A binder for this RinA family phage transcriptional regulator from Oscillospiraceae faces a chemically mixed site: a helical surface where exposed hydrophobic side chains lie among arginines and lysines. Every structure and effect on binding described here is computed, not measured.

Target sequence: MRQKDCQEVEKLNWKKEAENDLRCYMKRKASLNNLRDQILTLRLEQESIKACTADSDPVKGGGSKTEDRWIDNIVKTKRLSLAYSATRRIVALIEKGLDGITEVQKDFLTEFYIDRHDGHVERLMEKYHIETSQVYRIKDEALYYFTVTMYGIMEC

Starting minibinder, 64 residues: NPSRRELIRFFELLDAILERWKRGEISSEEARSEMREVVEEAGEFREDVEMYASINEELIRILQ

Modelled complex:
Amino acid sequence: MRQKDCQEVEKLNWKKEAENDLRCYMKRKASLNNLRDQILTLRLEQESIKACTADSDPVKGGGSKTEDRWIDNIVKTKRLSLAYSATRRIVALIEKGLDGITEVQKDFLTEFYIDRHDGHVERLMEKYHIETSQVYRIKDEALYYFTVTMYGIMEC
Amino acid sequence: NPSRRELIRFFELLDAILERWKRGEISSEEARSEMREVVEEAGEFREDVEMYASINEELIRILQ
């Protein structure tokens, strides 16, 4: 009883984490593109700041504002680049998990989590010619195999 | 943090290549080749360094 309860709690925690990762997957992928665009924008801004400084004599009073902008830009560029790396690692783990399951299983996880819309159960029933209980069984199996591939979780 | 410092070092290497290109010291083709070498040396950071290199390549396209 107590050992079984501990394993079920661990299984539920990993299951909840996997569900959350799948729900956030598209937002995290979009964040990668947004972070890249922000980094590029900041890098182009750095070139504009340099051009202004190079075209005129240094102005120490005005240079204080320009130095603050330049320093802020460099710090933000580094911060965003590190955030990109962290987000990419999470996305890569999710994609590894999706590559470890069948196309049918991916379709179920997509309908339930990645791109969920009303009527997803009925669409799967019609597409695969199965009953409602079979839809939930296949979805739970797909989530389990996704979790095993992504986290290396073993059922013992 | 050694891992963050190493990743930033690769970014700085890529930026140094871009600065040499801006000064006219190397061609666009030479800059791209040097950036690929940095990516190939990045080990576990390869994909992060490749993303940053792609930004510097885009800057070359825009600024040329």

The binder meets the target with helices 1 and 3. Each variant mutates the current lead, initially this starting design.

The first mutation, leucine 59 to phenylalanine, replaces a helix 3 residue lying against target Leu40, Arg43 and Leu44. Predicted binding is essentially unchanged, and the current lead stays. The ring trades target Leu40 for Glu47, which binder Leu63 stops touching, so the changes may cancel.

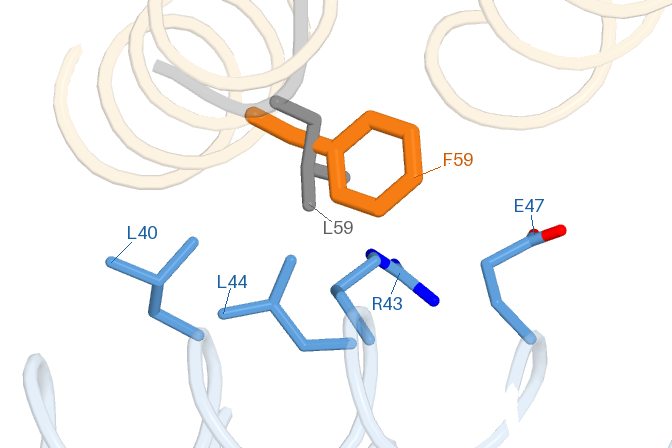
Leucine 59 (gray) to phenylalanine (orange), with target Leu40, Arg43, Leu44 and Glu47 in blue. These views use one predicted model apiece and draw its polar contacts as dashes; the text follows the consensus of the predictions, so the two can differ.

Aspartate 48 to asparagine comes with leucine 63 to serine, both on helix 3. Asp48 hydrogen-bonds to target Ser85 and forms salt bridges with Arg88 and Arg89; Leu63 touches target Glu47. The variant scores far below the current lead and cannot be placed reliably. Lost charge, lost packing or both could be responsible.

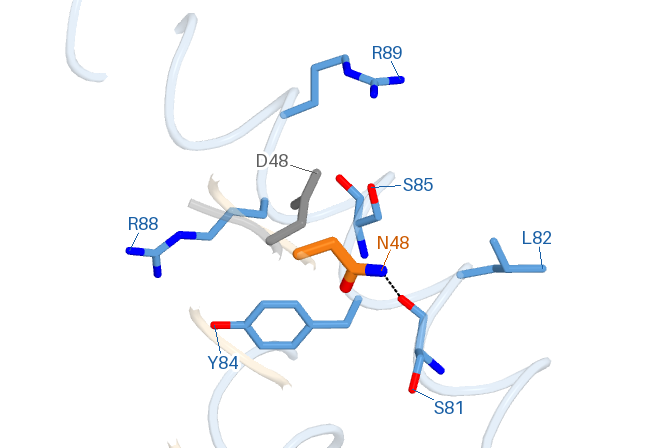
Aspartate 48 to asparagine, near target Ser85, Arg88 and Arg89.

Methionine 51 to threonine and leucine 63 to lysine alter helix 3 contacts with target Tyr84 and Glu47, respectively. The predicted loss is large, and no dependable binding arrangement emerges. Short, branched threonine may fail to reach the tyrosine, though the lysine could also contribute.

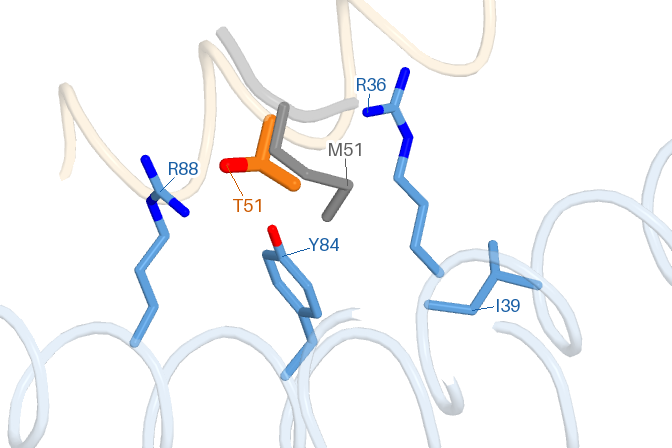
Methionine 51 to threonine, with target Arg36, Ile39, Tyr84 and Arg88.

Aspartate 48 to glutamine changes only the partner of target Ser85, Arg88 and Arg89. This is a far poorer predicted binder, of uncertain placement. The paired arginines probably need aspartate's charge, its short reach, or both.

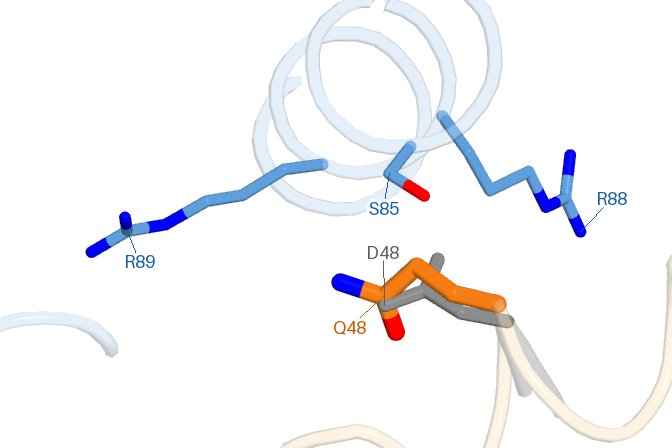
Aspartate 48 to glutamine, beside target Ser85, Arg88 and Arg89.

Next come isoleucine 8 to glutamine on helix 1 and tyrosine 52 to phenylalanine on helix 3. Ile8 grazes target Lys78 and Leu82, while Tyr52 hydrogen-bonds to target Arg43. The variant is expected to be a weaker binder. Gln8 finds no stable partner, and Phe52 rests on target Ser81, which binder Phe11 leaves; binder Asp48 also loses its bridge to target Arg88. The missing hydroxyl or the added polarity at position 8 may be responsible.

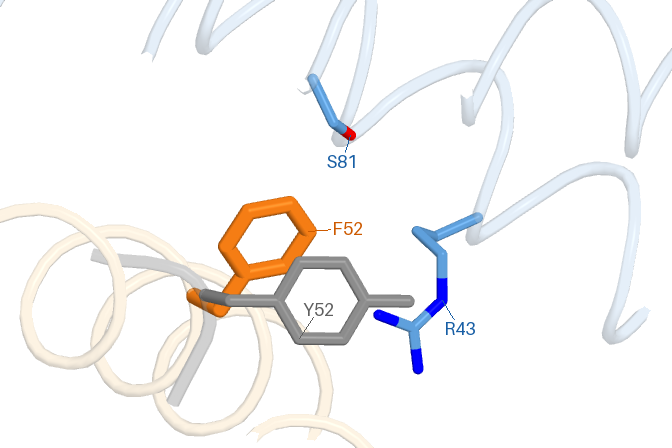
Tyrosine 52 to phenylalanine, with target Arg43 and Ser81.

Leucine 18 to arginine on helix 1 accompanies isoleucine 55 to tyrosine on helix 3. Leu18 brushes target Arg43, and Ile55 nestles among target Arg36, Ile39 and Leu40. The pair scores below the current lead. The binder docks differently, with Tyr55 on target Leu82 and Ala83 and Arg18 just reaching Leu82. Tyrosine may be too bulky for the original spot, or arginine may be repelled by target Arg43.

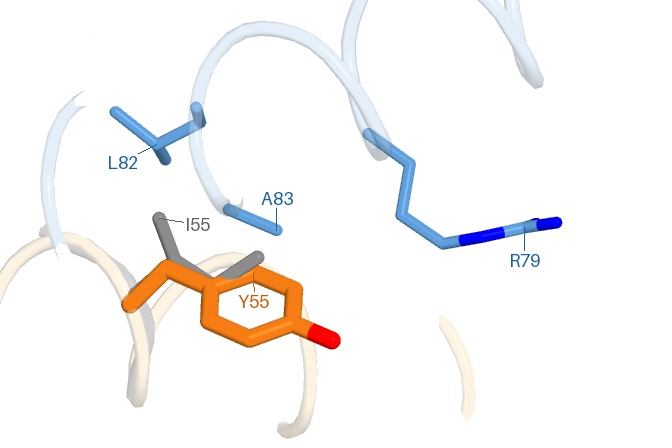
Isoleucine 55 to tyrosine, with the old binder overlaid on the new pose near target Arg79, Leu82 and Ala83.

Isoleucine 8 to leucine is paired with isoleucine 62 to lysine. Ile8 only skims target Lys78 and Leu82; Ile62, late in helix 3, contacts target Leu44. A predicted gain makes this the current lead. Leu8 now packs against both its neighbours, Lys62 keeps the Leu44 contact, and binder Phe45 reaches target Arg89. Leucine's different branching plausibly fits better, although neither mutation is tested alone.

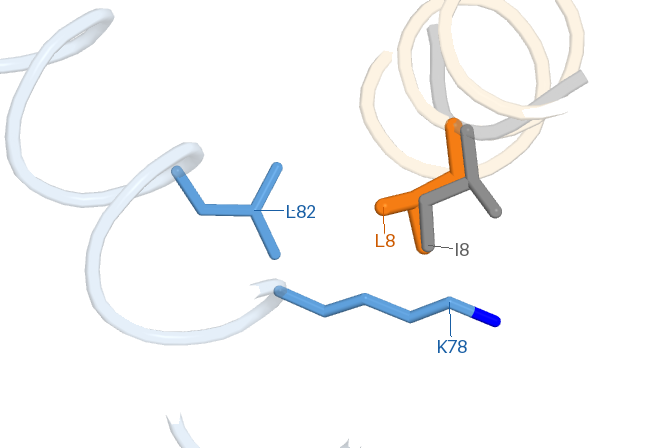
Isoleucine 8 to leucine, with target Lys78 and Leu82.

Leucine 18 to phenylalanine enlarges a side chain in marginal contact with target Arg43. The variant is a better predicted binder and becomes the current lead. Phe18 lies against target Glu47, while binder Leu7 gains target Leu82, and binder Asp15 and Glu58 form salt bridges with target Lys78 and Arg36, respectively. The ring may fill a gap and help seat both helices.

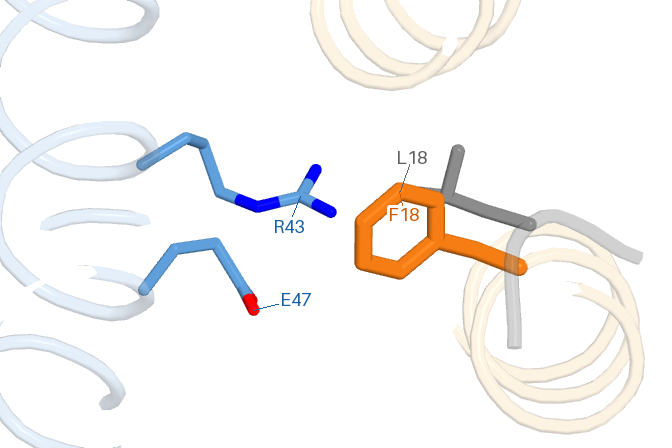
Leucine 18 to phenylalanine, beside target Arg43 and Glu47.

Leucine 59 to methionine revisits the contact with target Leu40, Arg43 and Leu44. It scores about level with the current lead and is not kept. Methionine touches the same residues, suggesting that a similar hydrophobic chain serves equally well.

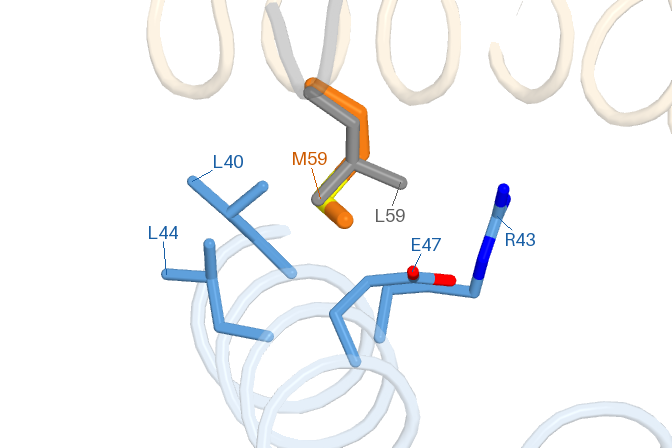
Leucine 59 to methionine, among target Leu40, Arg43, Leu44 and Glu47.

On helix 3, arginine 61 to glutamate changes a residue without a lasting target contact, and lysine 62 to isoleucine restores the original partner of target Leu44. Predicted binding hardly moves, so neither is retained. Glu61 remains unengaged and Ile62 still meets Leu44. This hints that binder Leu8 matters more than Lys62 in their joint gain.

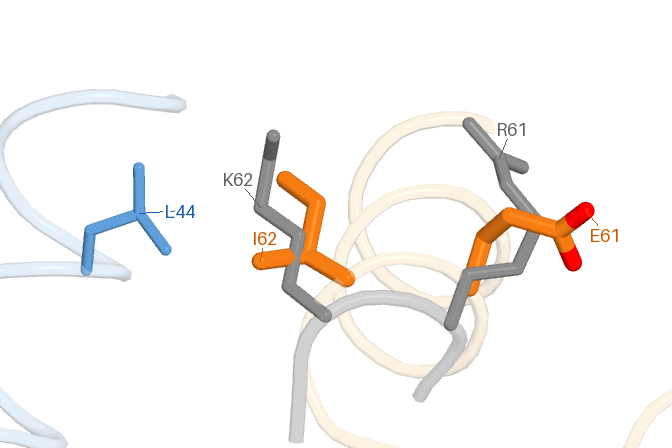
Lysine 62 to isoleucine and arginine 61 to glutamate, with target Leu44.

Glutamate 19 to aspartate shortens a helix 1 residue that pairs with target Lys50 but lies near the like-charged target Glu47. The result is a predicted tie, leaving the current lead in place. Asp19 keeps the salt bridge and avoids the repulsion, while binder Lys22 loses its packing on that glutamate and moves away from target Lys50. These small effects may offset one another.

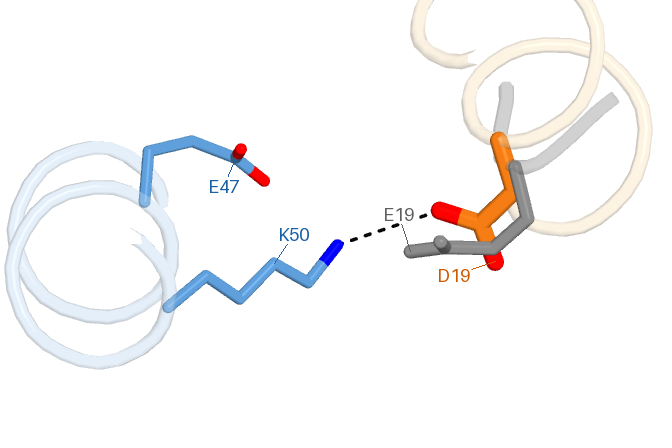
Glutamate 19 to aspartate, near target Glu47 and Lys50.

Glutamate 19 to arginine and leucine 59 to threonine alter the bridge to target Lys50 and the packing against target Leu40, Arg43 and Leu44. Together they make a poorer predicted binder. Arg19 holds no steady contact and Thr59 misses Leu40; binder Lys22 and Met51 also lose packing on target Glu47 and Arg36, respectively. Charge reversal and reduced hydrophobic coverage are both plausible causes.

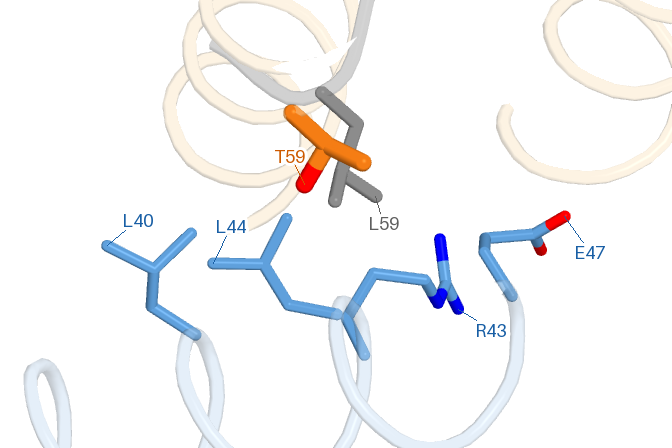
Leucine 59 to threonine, with target Leu40, Arg43, Leu44 and Glu47.

Another variant combines leucine 8 to phenylalanine, against target Lys78 and Leu82, with leucine 59 to histidine, against target Leu40, Arg43 and Leu44. It is expected to be a much weaker binder. With no trustworthy structure, crowding at position 8 and polarity at 59 remain only possibilities.

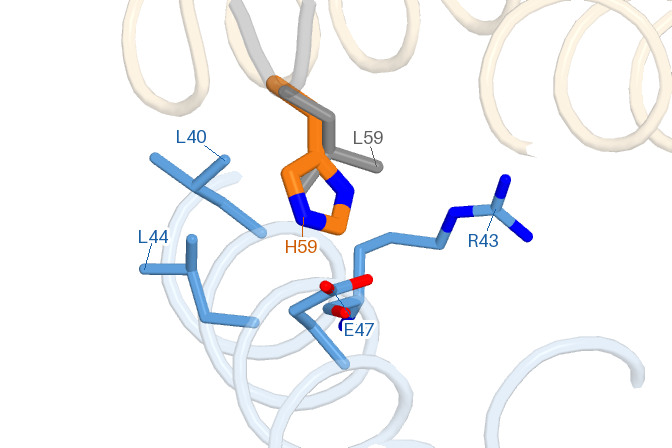
Leucine 59 to histidine, near target Leu40, Arg43, Leu44 and Glu47.

Phenylalanine 11 to methionine on helix 1 and leucine 63 to phenylalanine replace residues touching target Ser81 and Glu47, respectively. The variant scores above the current lead and takes its place. Met11 keeps Ser81, and Phe63 spans target Leu44 and Glu47. Binder Tyr52 shifts its packing from target Ser81 to Ile39, while binder Asp15 loses its bridge to target Lys78 and binder Lys22 its packing on target Glu47. Broader coverage by Phe63 may outweigh these losses, but Met11 could also contribute.

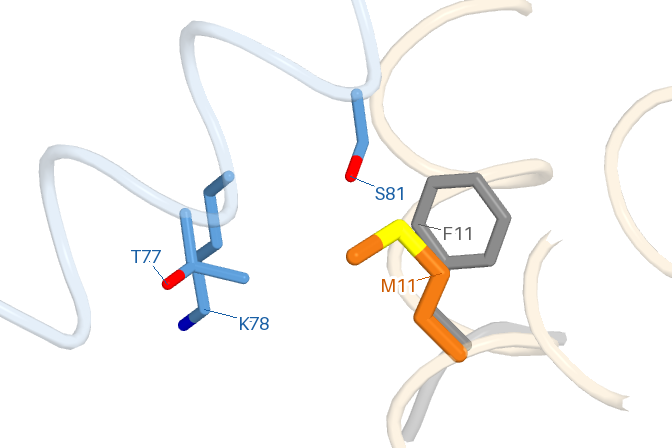
Phenylalanine 11 to methionine, with target Thr77, Lys78 and Ser81.

Methionine 51 to phenylalanine is combined with isoleucine 55 to aspartate. Met51 now touches target Arg36 and Tyr84, and Ile55 contacts target Arg36, Ile39, Leu40 and Arg43. A large predicted loss follows, with no clear docking position. Burying a carboxylate against hydrophobic residues is probably costly, and the new ring may add crowding.

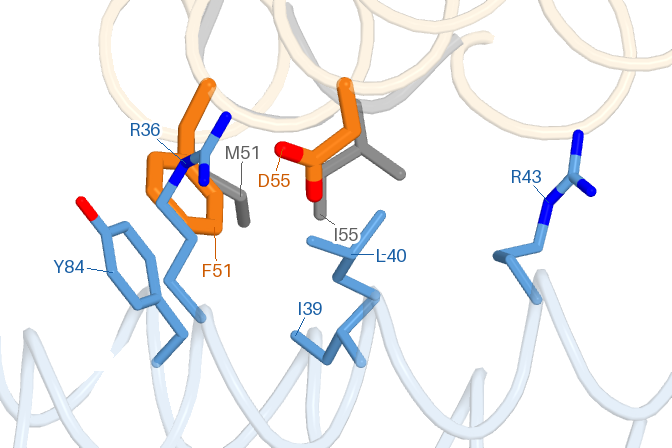
Isoleucine 55 to aspartate and methionine 51 to phenylalanine, overlaid on the earlier pose with target Arg36, Ile39, Leu40, Arg43 and Tyr84.

Aspartate 48 to glutamate lengthens the partner of target Ser85, Arg88 and Arg89, while leucine 59 to lysine changes a contact with target Arg43 and Leu44. This variant scores far below the current lead, and its placement is unreliable. Glutamate may put the charge out of register, or lysine may be unwelcome between an arginine and a leucine.

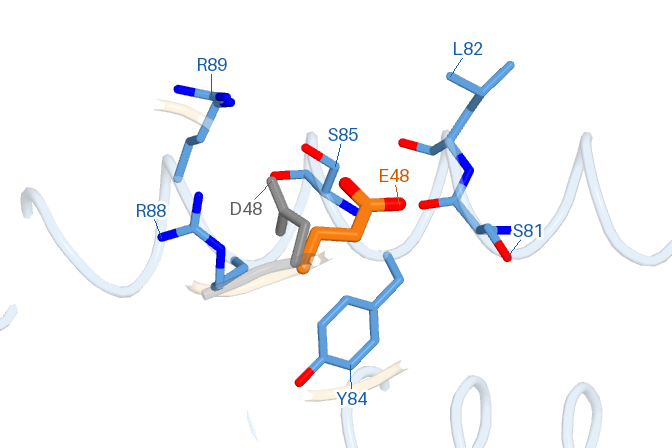
Aspartate 48 to glutamate, overlaid on the earlier pose near target Ser85, Arg88 and Arg89.

Lysine 62 to proline replaces a side chain resting on target Leu44. The expected result is a weaker binder. Pro62 makes no persistent contact, binder Phe63 leaves target Leu44 and Glu47, and binder Glu58 leaves target Leu40. Proline probably disrupts the end of helix 3, outweighing new packing by binder Met51 and Tyr52 on target Ile39 and Arg43, respectively.

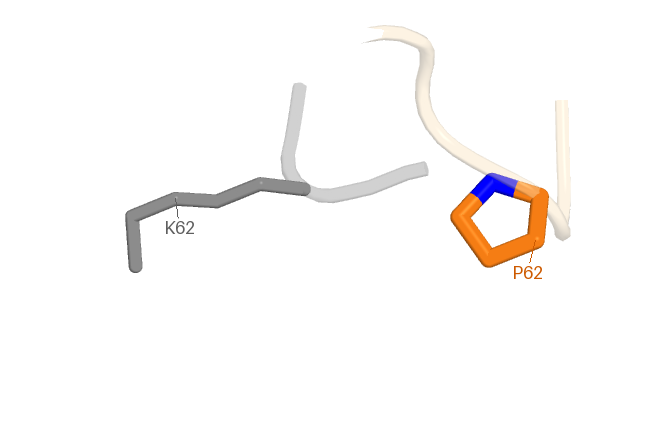
Lysine 62 to proline, with the old binder overlaid on the new pose.

Glutamate 44 to glutamine changes a loop residue that grazes target Arg88 and Arg89, alongside isoleucine 55 to glutamate amid target Arg36, Ile39, Leu40 and Arg43. The predicted loss is large. The binder relocates, leaving Gln44 unengaged and Glu55 in faint contact with target Arg79 and Leu82. An acid again seems ill suited to position 55, though its effect is not isolated.

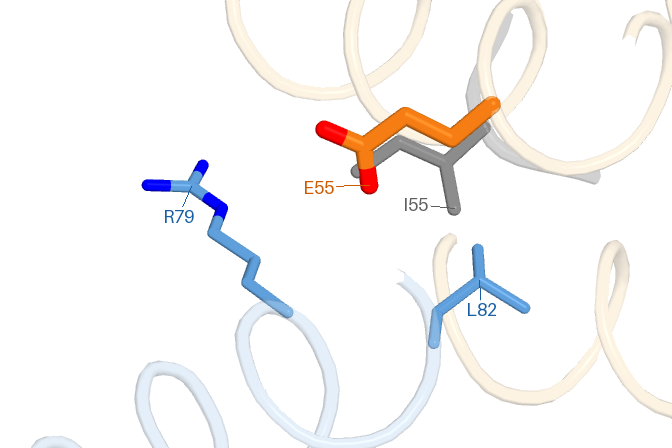
Isoleucine 55 to glutamate, with the old binder overlaid on the new pose near target Arg79 and Leu82.

The best design carries isoleucine 8 to leucine, phenylalanine 11 to methionine, leucine 18 to phenylalanine, isoleucine 62 to lysine and leucine 63 to phenylalanine. It is a far better predicted binder than the start, with a confidently modelled interface.

Final sequence: NPSRRELLRFMELLDAIFERWKRGEISSEEARSEMREVVEEAGEFREDVEMYASINEELIRKFQ

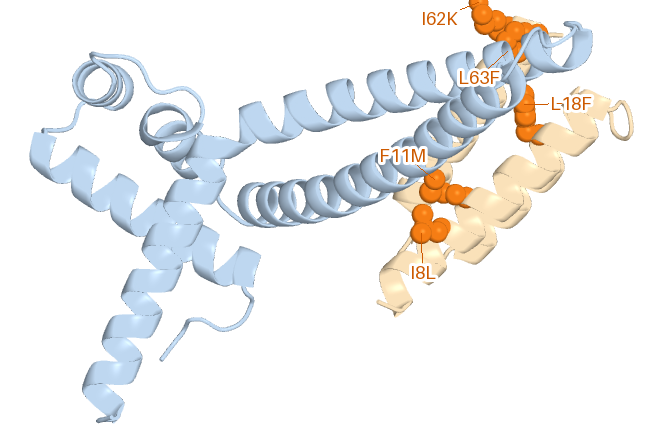
The final complex, with the target pale blue, the binder pale orange and the mutated side chains as orange spheres.

The predictions favor a hydrophobic binder face bordered by matched polar groups. Asp48 facing target Ser85, Arg88 and Arg89 is the clearest requirement, since glutamine alone there brings a large predicted loss. On helix 3, they favor keeping Met51 and Ile55, although both are changed only in combination, and accept leucine, methionine or phenylalanine at 59. Binder Asp15, Tyr52 and Asn56 supply polar partners for target Arg43, and either acid at 19 serves target Lys50.

Predicted gains accompany fuller packing at the edges: Phe18 against target Glu47 and, less certainly, Leu8 against target Lys78 and Leu82 and Phe63 over target Leu44. The predictions disfavor proline at 62 and, on the evidence of paired mutations, acids or tyrosine at 55 and polar or charged side chains at 59.